Side-chain substitutions in a nanobody designed against a helix-turn-helix protein

Target, a helix-turn-helix protein from the Terrabacteria group: MLFGDYIRELRKARELTQDQLSNLTGIKKPYISRLENNHDNPPSEELLIRLAEALEVETYELILKAGKVPEDFKNLIIYDPEVYTFLVKKIKQSK

Starting binder, a 113-residue nanobody (VHH): DVQLVESGGGLVQPGGSLRLSCAASESLSNIYNMAWYRQGPGEQRELVAVINREGNTAYADSVKGRFTISRDNAKNMVYLLMSNLRPEDTAVYYCNRLRRGPWGQGTQVTVSS

The two are predicted to dock like this:
């Protein structure tokens, strides 16, 4: 399932039109339409957060599903040695 | 689960007003979206209005300009102010989160002369 298809299905499950989602998120309707039709690259993290809140899905999961790494995750990797070590261990184990 | 109890329905003449209330069993400050739905006789339940945690709103076209959704997180209440009511607004009204969750009994609104 492409990312835009997933967003469209979430919106329909909430019984929202594209106009209603636009009003709830502040994202312009033409952009929502292109997103749902997979015409553009996935949105920025800022817009993904707004979408996740309006669609009531977990924010980090939506960002990851868009193929992006949340800024909070990047910061943990950079500044917390325990997180860095854990990830390196997991990478070695997958080989 | 958040339990939701609707109230404030009644019989009103065309052109009249009503304010519906929805009491939540848990704090609304942790709930992003609250919505009102309605189901007329022999019809499917339809979305009427949505309000998010920031206060942004969205409405069905059939009620724009006549209905106003609001929330009071301190009182754990969601409201629907209905103005200029029409016979077509006759329905059982439900509040719910945007996710499919448990539905309350609803509150009947009847608009008739």
């Amino acid at each position: 399932m492409l990312f835009g298809d997933y967003i469209r299905e979430l919106r329909k499950a909430r019984e929202l039109t594209q106009d209603q989602l636009s009003n709830l998120t502040g994202i312009k309707k033409p952009y929502i339409s292109r997103l749902e039709n997979n015409h553009d690259n996935p949105p920025s993290e800022e817009l993904l957060i707004r979408l996740a809140e309006a669609l009531e899905v977990e924010t980090y999961e939506l960002i990851l599903k868009a193929g992006k790494v949340p800024e909070d995750f990047k910061n943990l990797i950079i500044y917390d040695p325990e997180v860095y070590t854990f990830l390196v261990k997991k990478i070695k184990q997958s080989k | 689960d958040v339990q939701l109890v609707e109230s404030g329905g009644g019989l009103v003449q065309p052109g009249g007003s009503l304010r519906l209330s929805c009491a939540a069993s848990e704090s609304l400050s942790n709930i992003y979206n609250m919505a009102w739905y309605r189901q007329g006789p022999g019809e499917q339940r339809e979305l009427v209005a949505v309000i998010n945690r920031e206060g942004n709103t969205a409405y069905a076209d059939s009620v724009k300009g006549r209905f106003t959704i609001s929330r009071d997180n301190a009182k754990n209440m969601v409201y629907l102010l209905m103005s200029n009511l029409r016979p077509e607004d006759t329905a059982v009204y439900y509040c719910n989160r945007l996710r499919r969750g448990p539905w309350g009994q609803g509150t009947q609104v009847t608009v008739s002369s």

The site comprises target residues Ala13 to Leu16, Asp19, Gln20, Asn23, Leu24, Ala52 to Ala54, Glu56 and Val57. Glu15, Leu16, Glu56 and Val57 lie in loops and the rest in helices. Numbering is sequential along each chain, with no antibody scheme applied. All structures, and all gains, losses and ties, are computed rather than measured. The starting nanobody, which serves as the first lead, has no reliably predicted position on the target.

Candidate 1. In CDR3, the binder's third recognition loop, the substitutions are Leu98 to Ile and Arg99 to Lys; neither original residue has contacts that can be assigned. Predicted binding is improved, and this becomes the current lead. Ile98 rests against target Arg14, Leu16 and Glu56, while Lys99 lies along Arg14 and Glu56 despite sharing the arginine's charge. The carbon-rich stems of charged residues can offer a nonpolar surface, which probably suits Ile98, but the contribution of each substitution is unresolved.

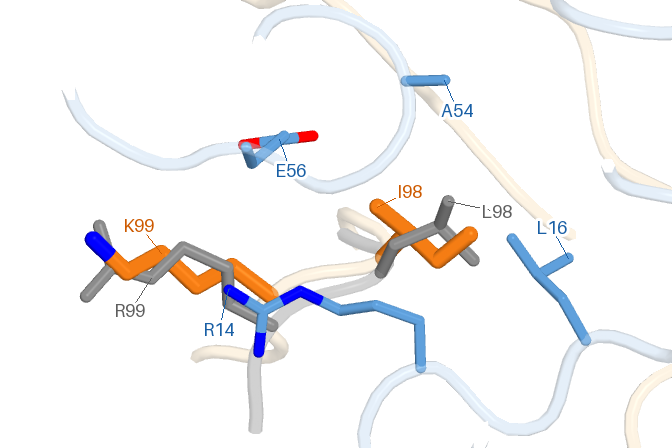
Leu98 to Ile and Arg99 to Lys beside target Arg14, Leu16 and Glu56, with old side chains gray, new ones orange and target residues blue. Dashes in these pictures mark polar contacts in a single prediction; a bond that most other predictions lack is treated as absent in the text.

Candidate 2. The same binder positions change again, Ile98 to Gln and Lys99 to Gly. Both outgoing residues touch target Arg14 and Glu56, and Ile98 also reaches Leu16. Predicted affinity is much lower, and no dependable binding mode remains. Glutamine puts a polar amide in place of a hydrocarbon and glycine has no side chain, so either could undo the CDR3 packing.

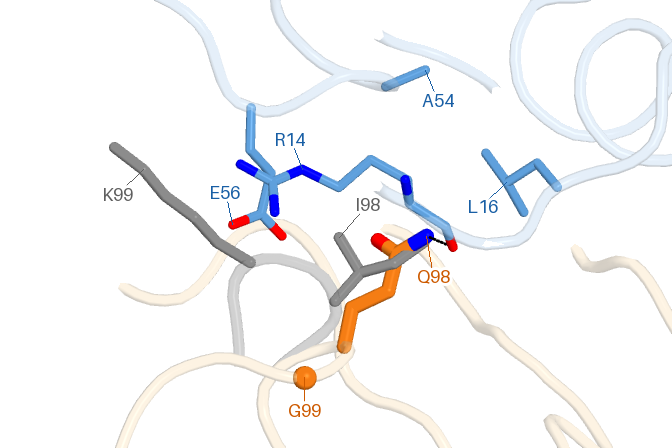
Ile98 to Gln and Lys99 to Gly, with target Arg14, Leu16 and Glu56.

Candidate 3. The binder substitutions are Asn33 to Leu in CDR1 and Asn56 to Lys in CDR2. Asn33 hydrogen-bonds to the backbone of target Glu53 and Ala54, and both bonds to and packs against Glu56. Asn56 leans on target Leu24 and bonds to its backbone. The pair is strongly disfavored by the calculation, which cannot place the nanobody with confidence. Leucine's inability to form side-chain hydrogen bonds is a plausible cause, although Lys56 may contribute.

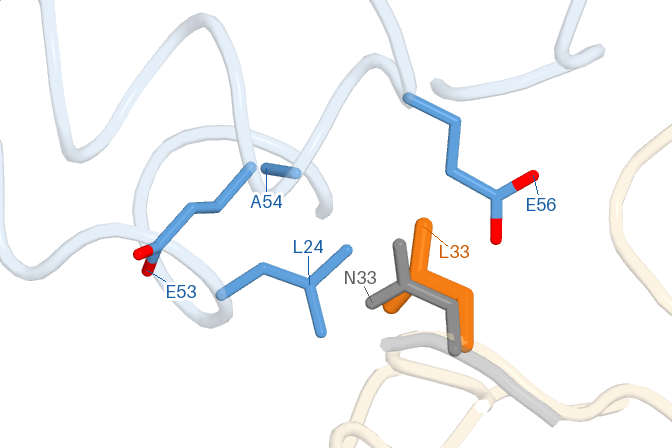
Asn33 to Leu, with target Leu24, Glu53, Ala54 and Glu56.

Candidate 4. The only substitution is Val50 to Tyr in CDR2, where the binder's valine makes a hydrophobic contact with target Leu24. Computed binding goes down sharply, and the complex loses its defined arrangement. The space beside Leu24 probably accommodates a compact side chain but not an aromatic ring.

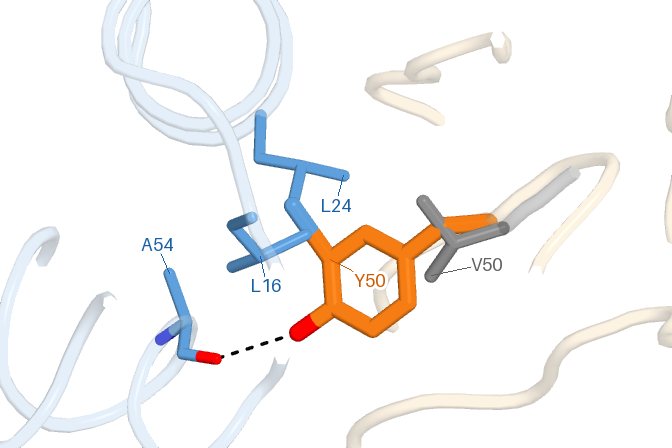
Val50 to Tyr, with target Leu16, Leu24 and Ala54.

Candidate 5. Binder Tyr32 to Arg, in CDR1, is combined with Lys99 to Val. Tyr32 lies against target Glu53 and Glu56, and Lys99 against Arg14 and Glu56. The candidate ranks far lower and has no reliable orientation on the target. Valine may be too short to reproduce the lysine's packing, but the two substitutions cannot be judged separately here.

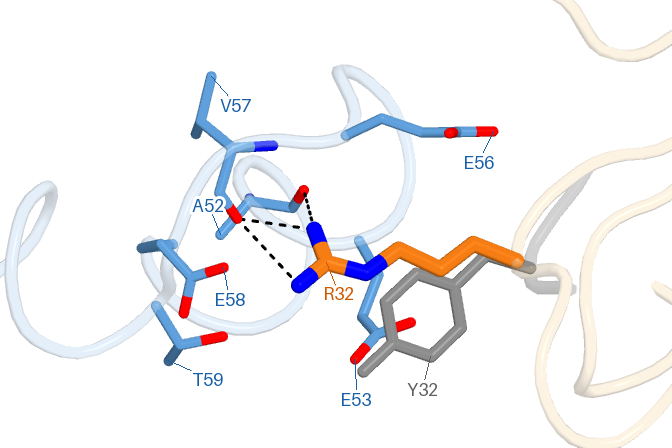
Tyr32 to Arg, with target Ala52, Glu53, Glu56 and Val57.

Candidate 6. The substitution is Tyr59 to Ala in CDR2, at a binder residue whose backbone hydrogen-bonds to target Gln20. Predicted binding is reduced. That bond survives, but other contacts shift. Binder Leu47 gains packing and a backbone hydrogen bond with target Glu15, and binder Glu54 no longer sits near the like-charged target Glu53. Meanwhile, binder Tyr32 loses its packing on target Glu56, and binder Asn56 its bond to target Leu24. The tyrosine ring may help indirectly, by supporting the shape of the binding face.

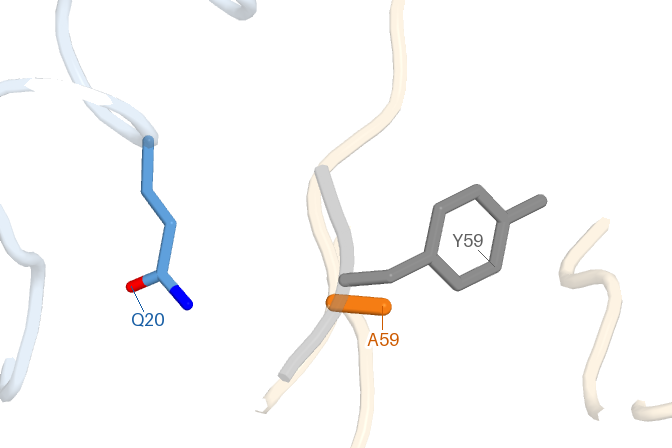
Tyr59 to Ala, with target Gln20.

Candidate 7. Binder Asn56 to Pro replaces a residue that touches target Leu24 and hydrogen-bonds to its backbone. Predicted binding is essentially unchanged, so candidate 1 remains the current lead. Proline keeps the packing but not the bond. Binder Asn52 also loses its bond to the Leu24 backbone, and the close approach of binder Glu54 to target Glu53 disappears. Nonpolar contact and reduced repulsion may roughly offset the lost bonds.

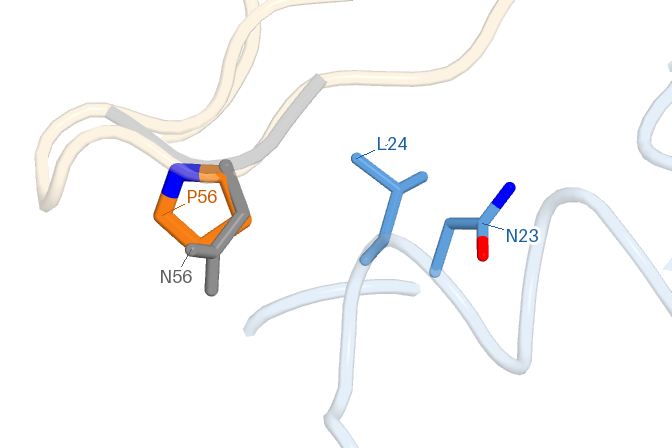
Asn56 to Pro, with target Asn23 and Leu24.

Candidate 8. Ile98 to Arg alters the binder residue nestled against target Arg14, Leu16 and Glu56. Predicted affinity is far lower, with no trustworthy placement of the nanobody. Although target Glu56 could offer an opposite charge, arginine would bring positive charge close to target Arg14 and binder Lys99. Together with candidate 2, this suggests that position 98 needs a largely hydrophobic side chain.

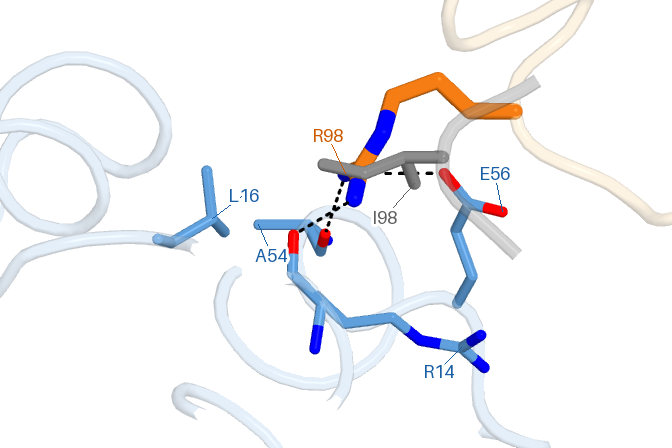
Ile98 to Arg, with target Arg14, Leu16 and Glu56.

Candidate 9. Binder Tyr32 to Arg is paired with Glu54 to Gly in CDR2. Tyr32 contacts target Glu53 and Glu56, and binder Glu54 holds its negative charge near target Glu53. The pair is favored by the calculation and becomes the current lead. Arg32 retains the tyrosine's packing, forms a salt bridge with target Glu53, and hydrogen-bonds to the backbone of target Ala52 and Val57. Gly54 makes no persistent contact. Adding a positive charge and removing a negative one both suit this acidic patch, so neither alone can be credited. The loss in candidate 5 now seems more likely to stem from Val99, unless Arg32 depends on the removal of binder Glu54.

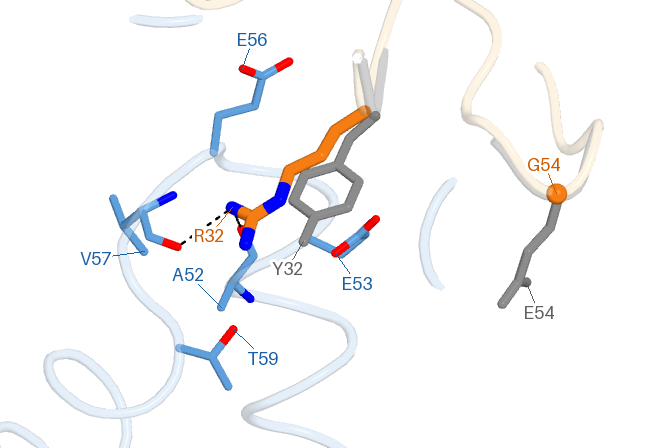
Tyr32 to Arg and Glu54 to Gly, with target Ala52, Glu53, Glu56 and Val57.

Candidate 10. The binder substitutions are Tyr59 to Arg and Ile98 to Tyr. Tyr59 bonds through its backbone to target Gln20, and Ile98 packs against target Arg14, Leu16 and Glu56. Computed binding goes down. Arg59 keeps the backbone bond, while Tyr98 keeps Arg14 and Glu56, gives up Leu16 and bonds to the backbone of target Ala54. Binder Asn33 loses its own bond to that backbone. Binder Lys99 leaves target Arg14 for a salt bridge with Glu15, and binder Arg100 pairs with target Glu56 but approaches Arg14. The bulkier Tyr98 may disturb its neighbors, or losing Tyr59 may be costly, as in candidate 6.

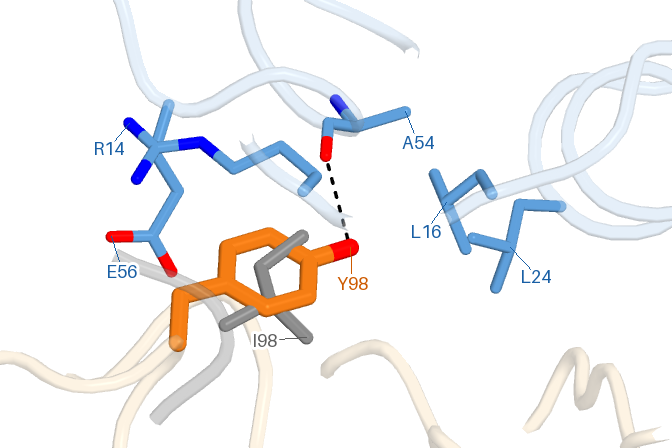
Ile98 to Tyr, with target Arg14, Leu16, Ala54 and Glu56.

Candidate 11. Adjacent CDR1 residues change, Arg32 to Lys and Asn33 to Ile. Arg32 supplies the salt bridge to target Glu53 and bonds to the Ala52 and Val57 backbone; Asn33 bonds to target Glu53, Ala54 and Glu56. The candidate ranks much lower, and its docking is uncertain. Lysine preserves the charge but lacks arginine's broad hydrogen-bonding group, and isoleucine's side chain is entirely nonpolar. Either could break the polar network.

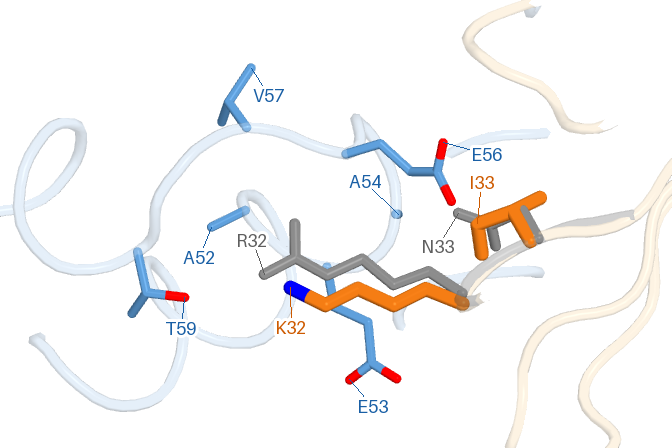
Arg32 to Lys and Asn33 to Ile, with target Ala52, Glu53, Ala54, Glu56 and Val57.

Candidate 12. Val50 to Phe and Thr57 to Val are made in the binder's CDR2. Val50 sits against target Leu24, while Thr57 only grazes target Asn23 and Leu24. Predicted binding is greatly reduced, and no clear complex emerges. Phenylalanine resembles the tyrosine of candidate 4 without its hydroxyl, which points to bulk at position 50 as the likely problem. An effect of the new valine is not excluded.

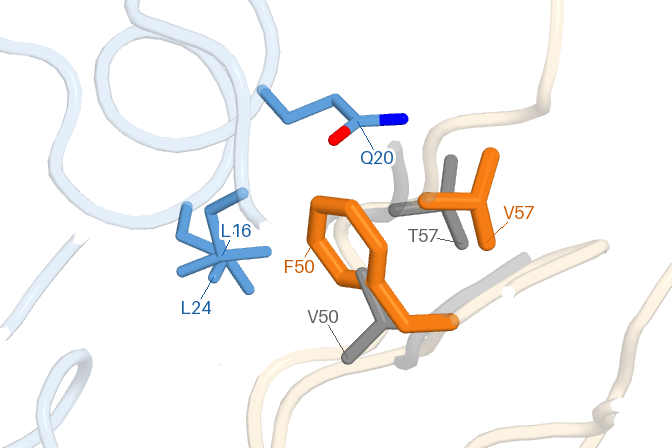
Val50 to Phe and Thr57 to Val, with target Leu16, Gln20 and Leu24.

Candidate 13. Asn33 to Arg is tested alone, at the binder residue that hydrogen-bonds to target Glu56 and the backbone of Glu53 and Ala54. The calculation strongly disfavors it and finds no convincing binding mode. Opposite charge is evidently not enough here; arginine is probably too long to meet the backbone atoms that the short amide reaches.

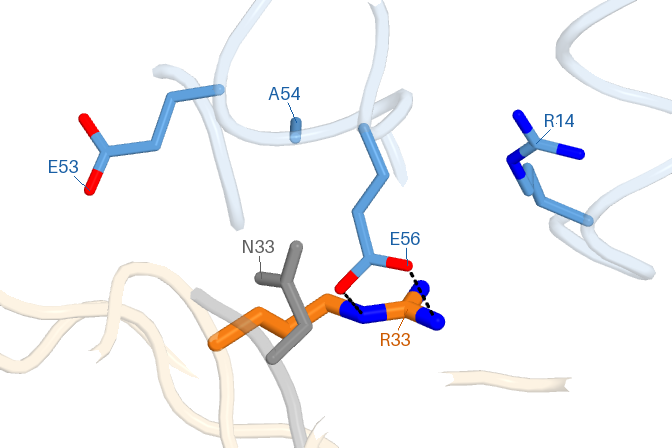
Asn33 to Arg, with target Arg14, Glu53, Ala54 and Glu56.

Candidate 14. Asn56 to Pro is made again, now in a binder carrying Arg32 and Gly54. As before, the asparagine packs against target Leu24 and bonds to its backbone. Predicted affinity is higher, making this the current lead. Pro56 keeps only the packing. Binder Asn52 trades its bond to the Leu24 backbone for a hydrogen bond and packing with target Glu53, while binder Asp61 comes near the like-charged target Asp19. Since the same substitution is neutral in candidate 7, its value appears to depend on context. Flexible Gly54 and rigid Pro56 may together shape CDR2 so that Asn52 can reach target Glu53.

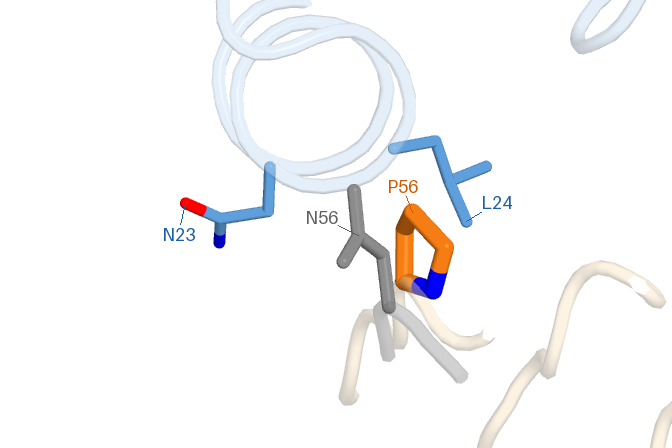
Asn56 to Pro, with target Asn23 and Leu24.

Candidate 15. The binder substitutions are Pro56 to Ile and Thr57 to Asn. Pro56 rests on target Leu24, and Thr57 brushes target Asn23 and Leu24. Computed binding goes down steeply. Both new residues make only marginal contact with Asn23 and Leu24. Binder Asn52 loses its hold on target Glu53, and binder Asp61 is no longer near target Asp19. Proline's effect on loop shape may matter more than its hydrophobicity, though Asn57 could share responsibility.

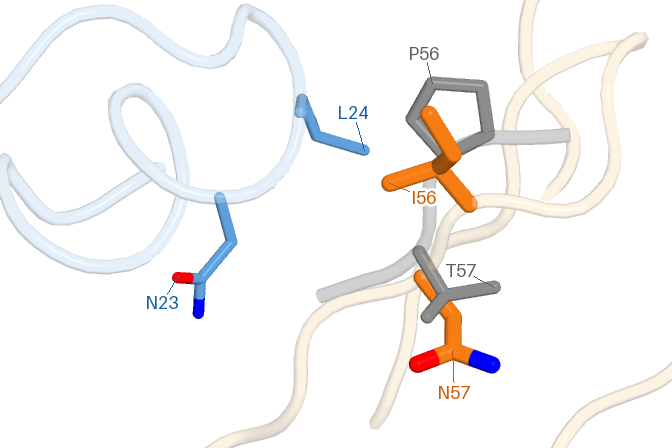
Pro56 to Ile and Thr57 to Asn, with target Asn23 and Leu24.

Candidate 16. Binder Asn33 to Val removes the amide from a residue that bonds to target Glu53, Ala54 and Glu56 and packs against the last of these. Predicted affinity is much lower, and the nanobody has no settled position. Valine is close to asparagine in size, so the loss suggests that hydrogen bonding matters here as well as fit.

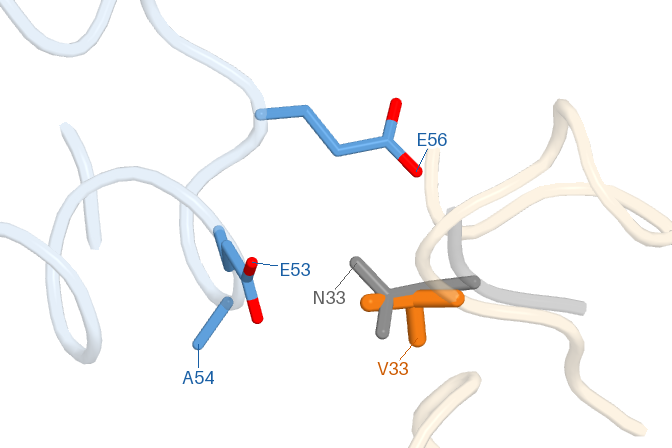
Asn33 to Val, with target Glu53, Ala54 and Glu56.

Candidate 17. Arg32 to His and Asn33 to Tyr replace the binder pair that hydrogen-bonds along target Ala52 to Ala54, Glu56 and Val57, with Arg32 also forming the Glu53 salt bridge. The candidate ranks far lower and yields no reliable interface. Histidine is shorter than arginine and mostly uncharged, while tyrosine is probably too bulky for the asparagine's place. Their effects cannot be separated.

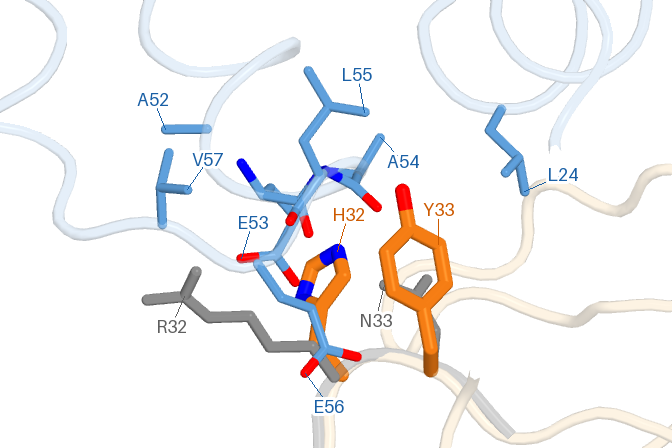
Arg32 to His and Asn33 to Tyr, laid onto the earlier design's pose, with target Ala52 to Val57.

The best design overall is candidate 14, which carries Tyr32 to Arg, Glu54 to Gly, Asn56 to Pro, Leu98 to Ile and Arg99 to Lys. It ranks far higher than the starting nanobody, and its interface is predicted with confidence.

Final sequence: DVQLVESGGGLVQPGGSLRLSCAASESLSNIRNMAWYRQGPGEQRELVAVINRGGPTAYADSVKGRFTISRDNAKNMVYLLMSNLRPEDTAVYYCNRIKRGPWGQGTQVTVSS

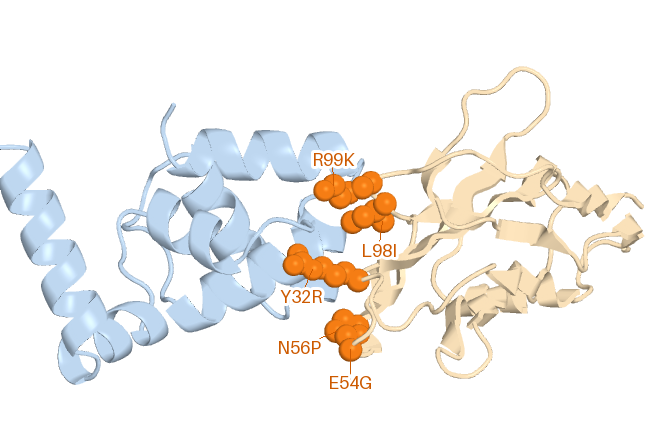
The final complex, with the target pale blue, the binder pale orange and side chains that differ from the start as orange spheres.

Along the acidic target stretch from Ala52 to Val57, the predictions favor hydrogen-bond donors and well-placed positive charge. Binder Asn33 appears to need its short amide, as every candidate replacing it loses a defined binding mode. Binder Arg32, Asn52 and Arg53 all engage target Glu53, with Arg32 also reaching the target backbone, and the favored designs drop the nearby negative charge of binder Glu54.

Around target Leu24, the predictions favor compact nonpolar binder residues: Val50, Ala58 and, in the presence of Arg32 and Gly54, Pro56. Tyr59 is best retained, although its bond to target Gln20 uses only the backbone. Against target Arg14 and Glu56, the preferred pair is hydrophobic Ile98 and long-chained Lys99. Binder Lys64 and Arg100 add salt bridges to target Asp19 and Glu15, respectively, but are untested by substitution. The changes to avoid, by these predictions, are nonpolar or long side chains at binder position 33, aromatic rings at 50, and strongly polar or positively charged residues at 98.